Student: The target is a DUF2147 domain-containing protein from an unclassified Massilia: MKVLSSLLFLLISLMSHATVRAGEQIITLQGGVKIQAIEKAFVSKQHQIKGCAEKSQNCEIDGTVVVAPMGIPQTQLLRLAVQIGEKKYDLDTTGMFDPQIAENGFVKQFGGFCYDLNNCAFRGVFGEAGGLYAAQWVIRNGKTWRTVLTDDMDTAQFFRANLTPPQYD

The starting minibinder is: MEFKVKDKKFLELLEKILKIAPESIREKILEVYDEFKDDEDAEVDVDLEKIKYKGKEAYVLLLIFEKTEDGESISKVLWYLFEAKD

Here is the predicted structure of the unmutated complex.
Amino acid sequence: MKVLSSLLFLLISLMSHATVRAGEQIITLQGGVKIQAIEKAFVSKQHQIKGCAEKSQNCEIDGTVVVAPMGIPQTQLLRLAVQIGEKKYDLDTTGMFDPQIAENGFVKQFGGFCYDLNNCAFRGVFGEAGGLYAAQWVIRNGKTWRTVLTDDMDTAQFFRANLTPPQYD
Amino acid sequence: MEFKVKDKKFLELLEKILKIAPESIREKILEVYDEFKDDEDAEVDVDLEKIKYKGKEAYVLLLIFEKTEDGESISKVLWYLFEAKD
Repeated sequence: MKVLSSLLFLLISLMSHATVRAGEQIITLQGGVKIQAIEKAFVSKQHQIKGCAEKSQNCEIDGTVVVAPMGIPQTQLLRLAVQIGEKKYDLDTTGMFDPQIAENGFVKQFGGFCYDLNNCAFRGVFGEAGGLYAAQWVIRNGKTWRTVLTDDMDTAQFFRANLTPPQYD
Repeated sequence: MEFKVKDKKFLELLEKILKIAPESIREKILEVYDEFKDDEDAEVDVDLEKIKYKGKEAYVLLLIFEKTEDGESISKVLWYLFEAKD
């Protein structure tokens, strides 16, 4: 009786330690601009990892330099998608790990606007203390660029206070 | 603002940018400009904004250079936040 109950409790405990589930946040910015962000568990065995020890600043995963490395990441930003009207864009998320996308708070981490269907600007601040980083994207004439990816604290603080980039003339 | 890289108006704006930018930023801008300057169809998108940040005046500069070689798009992006000189 007690042995059987202990085995069942252990099995339940083992099942509750399943892998970190991917998080999805969907927000709508001014002008009906929909943003989908997908954070996915990082499975280190499936990747080439170089130089991600805490004392190394040259952490690379699958040939991509990691911004704000804090050792082996636990998650990655898998997708950051923009939809406005019928237009859909994928923003460059390479090198963005442990983004710490807040449930019900992503609007405090990411902002921007679109002038029209083909011209937009966005900023985001990701991670937590010690691993904070900032990114910026523009869409110009239907083409996307990631214009900033940095762990510079002055830039991250600036973006946090100014998530909607200035309107370019 | 979008320009051809050879446009006189861009070259005048570039000269202004180089005068206000710190030396390391100047060197990088010139390095990238040199990659695009000889292409008649190369384009540059320039945004320069003066802002107030932490009680001081600063510039936010975005440069997007773009050209096409052999049917492939080549671009370089520069973004800087730097203090306005007294």

All structures and outcomes here are computed, not measured.

Binder Glu2 hydrogen-bonds to target Asn141. Does Glu2 to Ile favour or disfavour binding?

Tutor: It is predicted to do neither, so the parent stays. Ile2 only grazes Asn141, while binder Trp79 picks up target Gln136. The hydrogen bond seems dispensable.

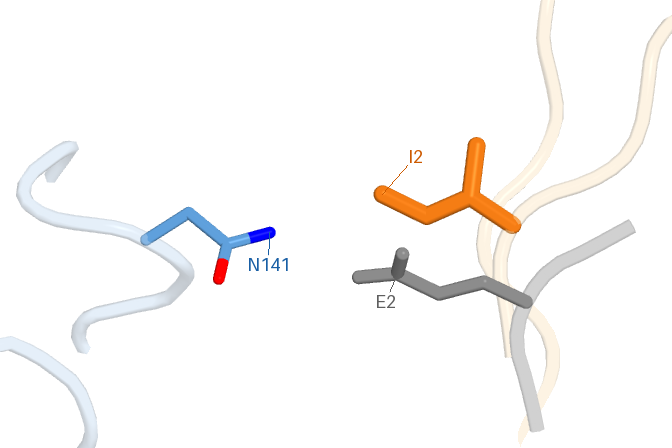
Glu2 to Ile beside target Asn141, with the old side chain gray, the new one orange and the target blue. These views use one predicted model apiece and draw its polar contacts as dashes; the text counts only contacts that most of the models share.

Student: Binder Asp45 forms a salt bridge with target Arg140, Tyr53 rests on target Phe158, and Glu69 has no lasting contact. Would a mutant with Asp45 to Asn, Tyr53 to Phe and Glu69 to Ser be preferred over the parent?

Tutor: Yes, it is predicted to bind better and becomes the parent. Asn45 merely brushes Arg140, Ser69 stays clear, and Phe53 lies against target Asp154 and Phe158. Losing the hydroxyl may help the ring settle, but no single mutation can take the credit.

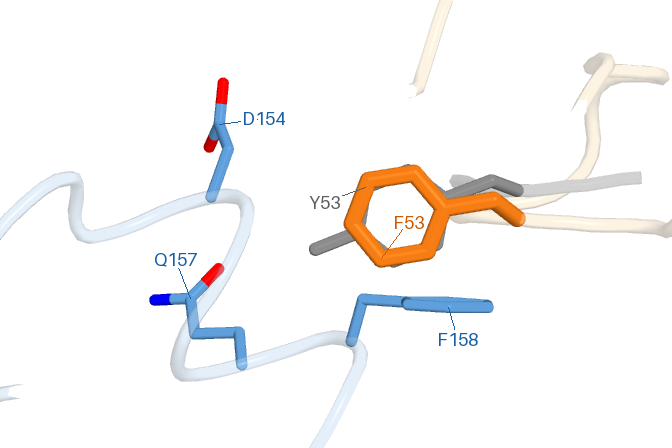
Tyr53 to Phe with target Asp154, Gln157 and Phe158.

Student: Binder Trp79 sits against target Gln136, Val148, Thr155 and Phe159. Is the Trp79 to Tyr mutant predicted to be the better binder?

Tutor: No, far worse, with no reliable placement on the target. The smaller, more polar ring probably cannot fill this largely hydrophobic patch as the indole does.

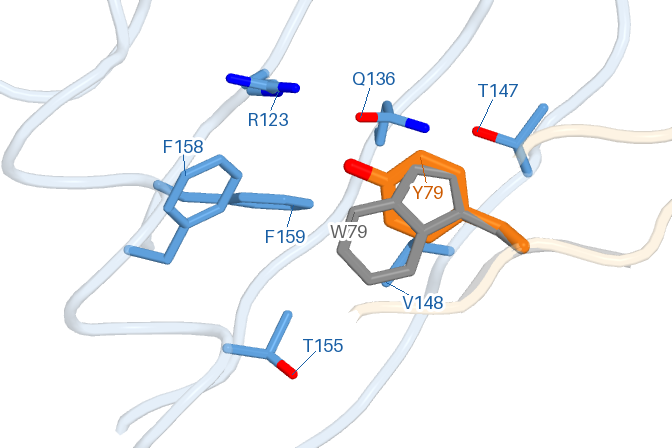
Trp79 to Tyr, overlaid on the parent's pose, near target Val148, Thr155 and Phe159.

Student: Binder Asn45 grazes target Arg140, Ala58 has no steady partner, and Trp79 occupies that same patch. Do Asn45 to Asp, Ala58 to Ile and Trp79 to Tyr make the binder stickier?

Tutor: No, it is modelled as far less sticky, and its pose is uncertain. Losing the tryptophan could be explanation enough, given its effect alone.

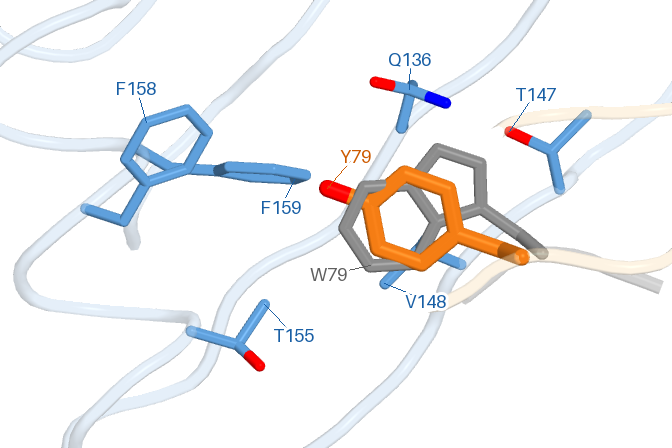
Trp79 to Tyr among target Gln136, Val148, Thr155 and Phe159.

Student: Binder Val60 and Leu81 touch target Phe158, and Leu62 touches target Val138 and Thr147. Is combining Val60 to Pro, Leu62 to Met and Leu81 to Asn favourable or unfavourable?

Tutor: Strongly unfavourable in the prediction, with no trustworthy complex. Proline may disrupt the third strand, and asparagine puts a polar group at a hydrophobic contact, but their effects cannot be separated.

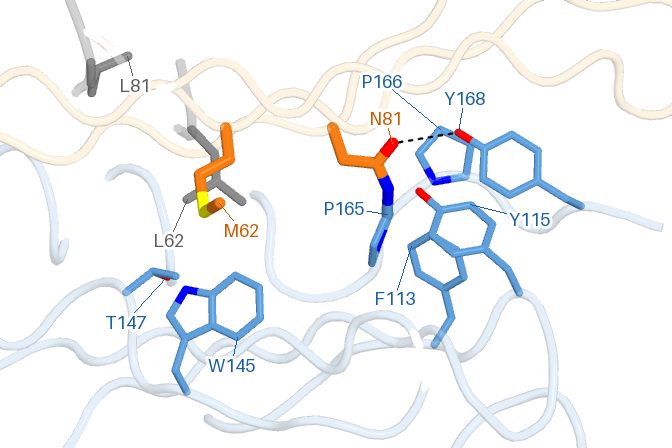
Leu62 to Met and Leu81 to Asn, with target residues including Trp145, Thr147 and Tyr168.

Student: Binder Ile51, on the second strand, leans on target Phe158. Does Ile51 to Val favour or disfavour binding?

Tutor: It favours predicted binding and is carried forward. Val51 still meets Phe158, so the contacts don't explain the gain.

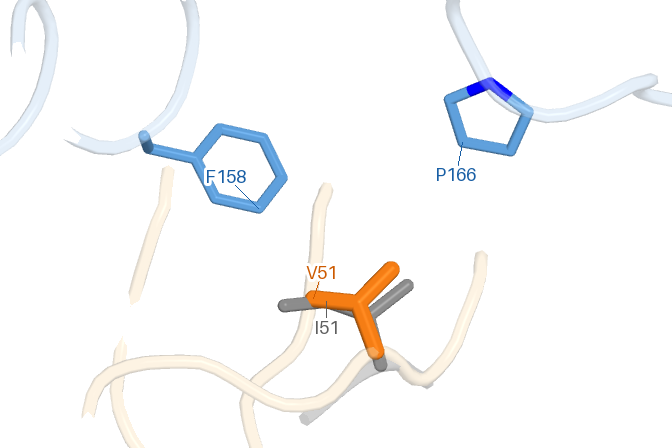
Ile51 to Val with target Phe158 and Pro166.

Student: Binder Glu49 lies against target Pro166. Would the Glu49 to Phe mutant be preferred over the parent?

Tutor: Yes, it is expected to bind better and becomes the parent. Phe49 spans target Pro166, Gln167 and Tyr168. An aromatic face probably suits this loop's rings better than a carboxylate does.

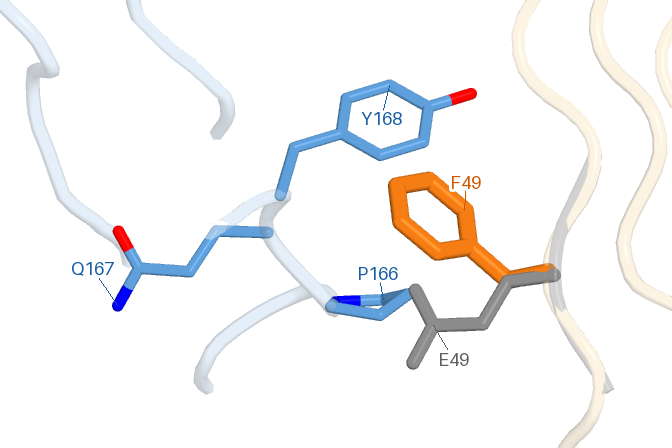
Glu49 to Phe with target Pro166, Gln167 and Tyr168.

Student: Binder Asp47 pairs with target Arg140 and touches target Tyr168, to which binder Leu48 makes a backbone hydrogen bond. Binder Glu66 pairs with target Lys143 and touches target Trp145. Is a mutant with Asp47 to Pro, Leu48 to Gln and Glu66 to Met predicted to bind better?

Tutor: No, far worse, and it cannot be placed with confidence. The acids behind both salt bridges are gone, and proline may distort the strand that meets Tyr168. Any of the mutations could contribute.

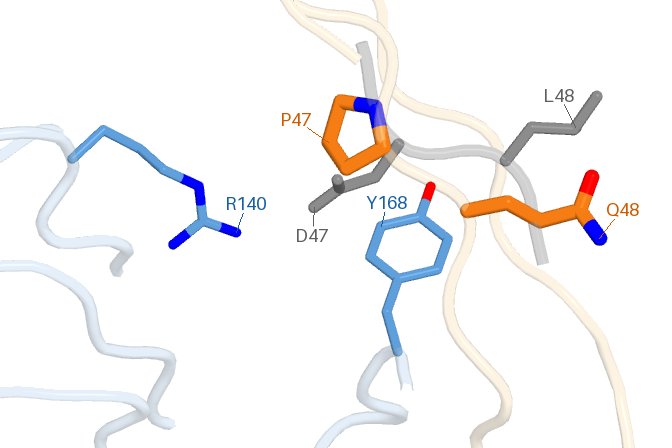
Asp47 to Pro and Leu48 to Gln, overlaid on the parent's pose, near target Arg140 and Tyr168.

Student: Binder Phe49 covers the target's Pro166 loop, Phe53 meets target Asp154 and Phe158, and Trp79 meets target Val148, Thr155 and Phe159. Do Phe49 to Glu, Phe53 to Tyr and Trp79 to Tyr make it stickier?

Tutor: No, far less sticky by prediction. The binder shifts: Glu49 pairs with target Arg140, which binder Asn45 leaves, while Tyr53 skims target Gln167 and Tyr79 skims target Arg123. Changing these aromatic contacts together probably loosens the original pose.

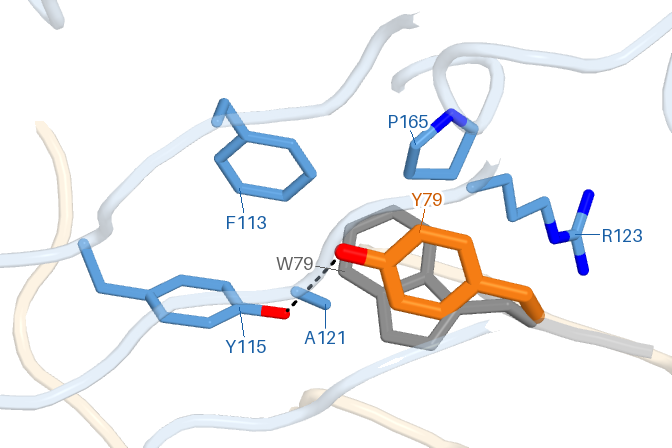
Trp79 to Tyr, with the parent overlaid on the new pose, near target Phe113, Tyr115 and Arg123.

Student: Binder Leu48 has its backbone bond to target Tyr168, Lys54 pairs with target Asp154, and Ser75 hydrogen-bonds to target Trp145. Is combining Leu48 to Gln, Lys54 to Glu and Ser75 to Thr favourable or unfavourable?

Tutor: It is computed to be very unfavourable, leaving no dependable pose. Glu54 may repel Asp154, though that mutation is not tested alone.

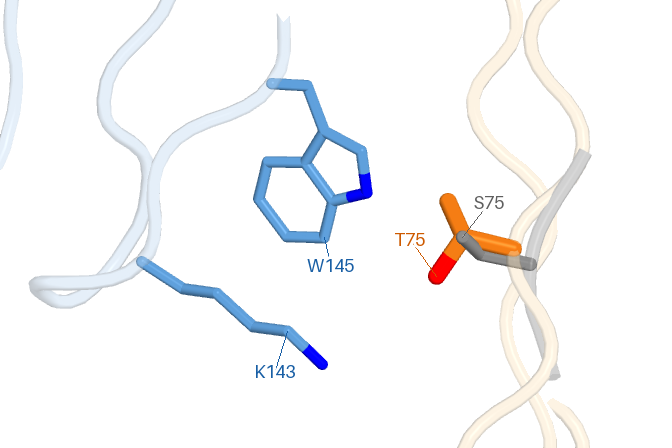
Ser75 to Thr, overlaid on the parent's pose, near target Lys143 and Trp145.

Student: Binder Ala21 sits in a loop without steady target contact. Does Ala21 to Val favour or disfavour binding?

Tutor: It strongly disfavours predicted binding, and no convincing complex emerges. Interface contacts don't explain this; perhaps the branched side chain crowds the binder's own fold.

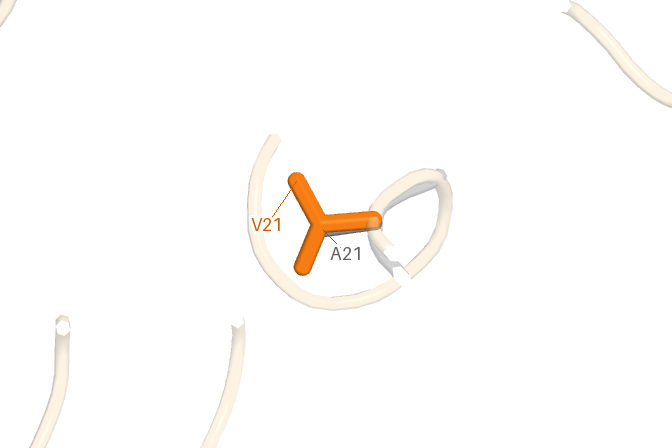
Ala21 to Val, overlaid on the parent's pose, with no target residue close enough to draw.

Student: In the current parent, Trp79 still touches target Val148, Thr155 and Phe159. Would Trp79 to Tyr alone be preferred here?

Tutor: No, the parent is predicted to bind far better. Tyr79 reaches target Gln136, Thr147 and Val148 but loses the helix residues Thr155 and Phe159, and binder Val60 loses target Phe158. This suggests the larger indole is needed to span the target's strand and helix.

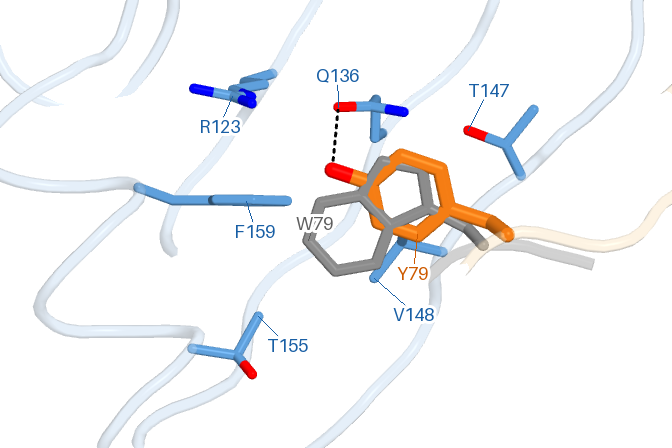
Trp79 to Tyr with target Gln136, Thr147, Val148, Thr155 and Phe159.

Student: The parent's Val60 rests on target Phe158. Is the Val60 to Asp mutant predicted to be the better binder?

Tutor: Yes, predicted better, and it becomes the parent. Asp60 trades that contact for a salt bridge with target Arg123. Pairing this charge apparently outweighs a small hydrophobic contact.

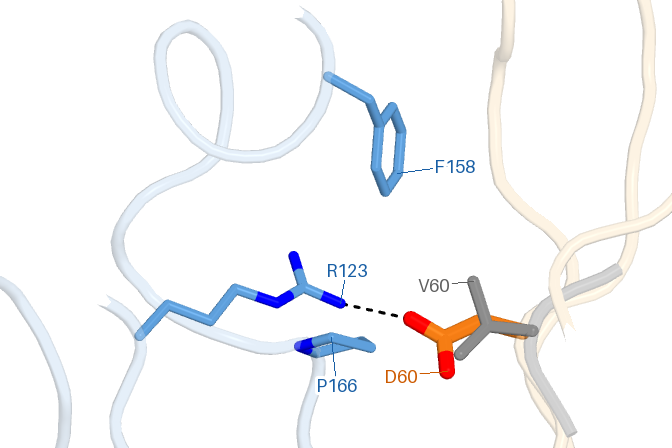
Val60 to Asp with target Arg123, Phe158 and Pro166.

Student: With binder Asp60 paired to target Arg123, does Asp60 to Glu make it stickier?

Tutor: No, it is modelled as about equally sticky, so Asp60 stays. Glu60 keeps the salt bridge and adds target Phe158 and Pro166, while binder Trp79 gains target Thr147. Charge seems to matter more than reach here.

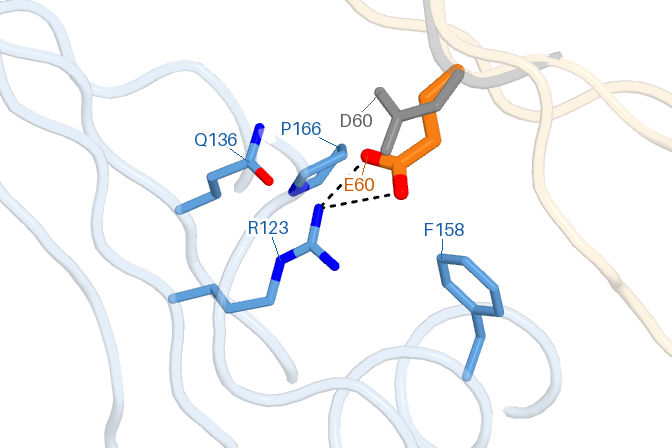
Asp60 to Glu with target Arg123, Phe158 and Pro166.

Student: Binder Ile64 lies against target Trp145. Is Ile64 to Val favourable or unfavourable?

Tutor: Strongly unfavourable for predicted binding. Val64 keeps no stable contact with the target, probably because it is too short to reach the indole.

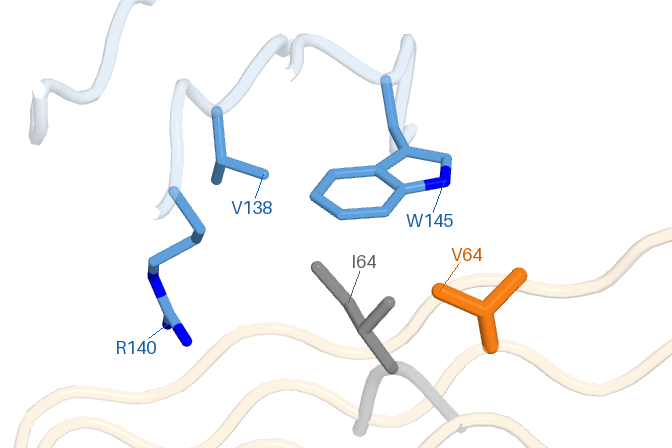
Ile64 to Val with target Val138, Arg140 and Trp145.

Student: Which design comes out best overall?

Tutor: The one carrying Asp45 to Asn, Glu49 to Phe, Ile51 to Val, Tyr53 to Phe, Val60 to Asp and Glu69 to Ser. It is predicted to bind far better than the start, with a confidently modelled interface.

Its sequence is: MEFKVKDKKFLELLEKILKIAPESIREKILEVYDEFKDDEDAEVNVDLFKVKFKGKEAYDLLLIFEKTSDGESISKVLWYLFEAKD

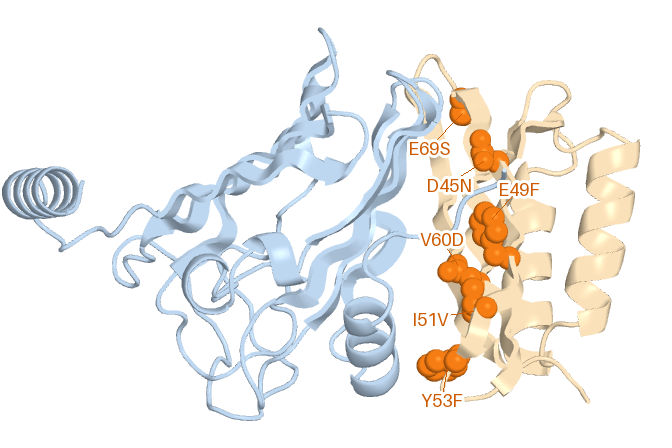
The whole final complex, with the target pale blue, the binder pale orange and side chains that differ from the start as orange spheres.

Student: What does this target want from a binder?

Tutor: The predictions favour a sheet presenting well-fitted hydrophobic side chains. Single mutations support tryptophan at binder position 79 against target Val148, Thr155 and Phe159, isoleucine at 64 against target Trp145, phenylalanine at 49 on the target's Pro166 loop, and valine at 51 on target Phe158. They also support an acid at 60, facing target Arg123.

Other contacts are modelled but not tested singly. Binder Phe53 and Leu81 meet target Phe158, and binder Leu62 and Val77 cover target Thr147. Binder Asp47, Lys54 and Glu66 pair with target Arg140, Asp154 and Lys143, respectively, while the binder's Leu48 backbone and Ser75 hydrogen-bond to target Tyr168 and Trp145.

The predictions argue against tyrosine at 79 and valine at 64, and also against valine at 21, although that position makes no steady contact. More tentatively, they discourage prolines in the binding strands and removing or reversing the charges at 47, 54 and 66.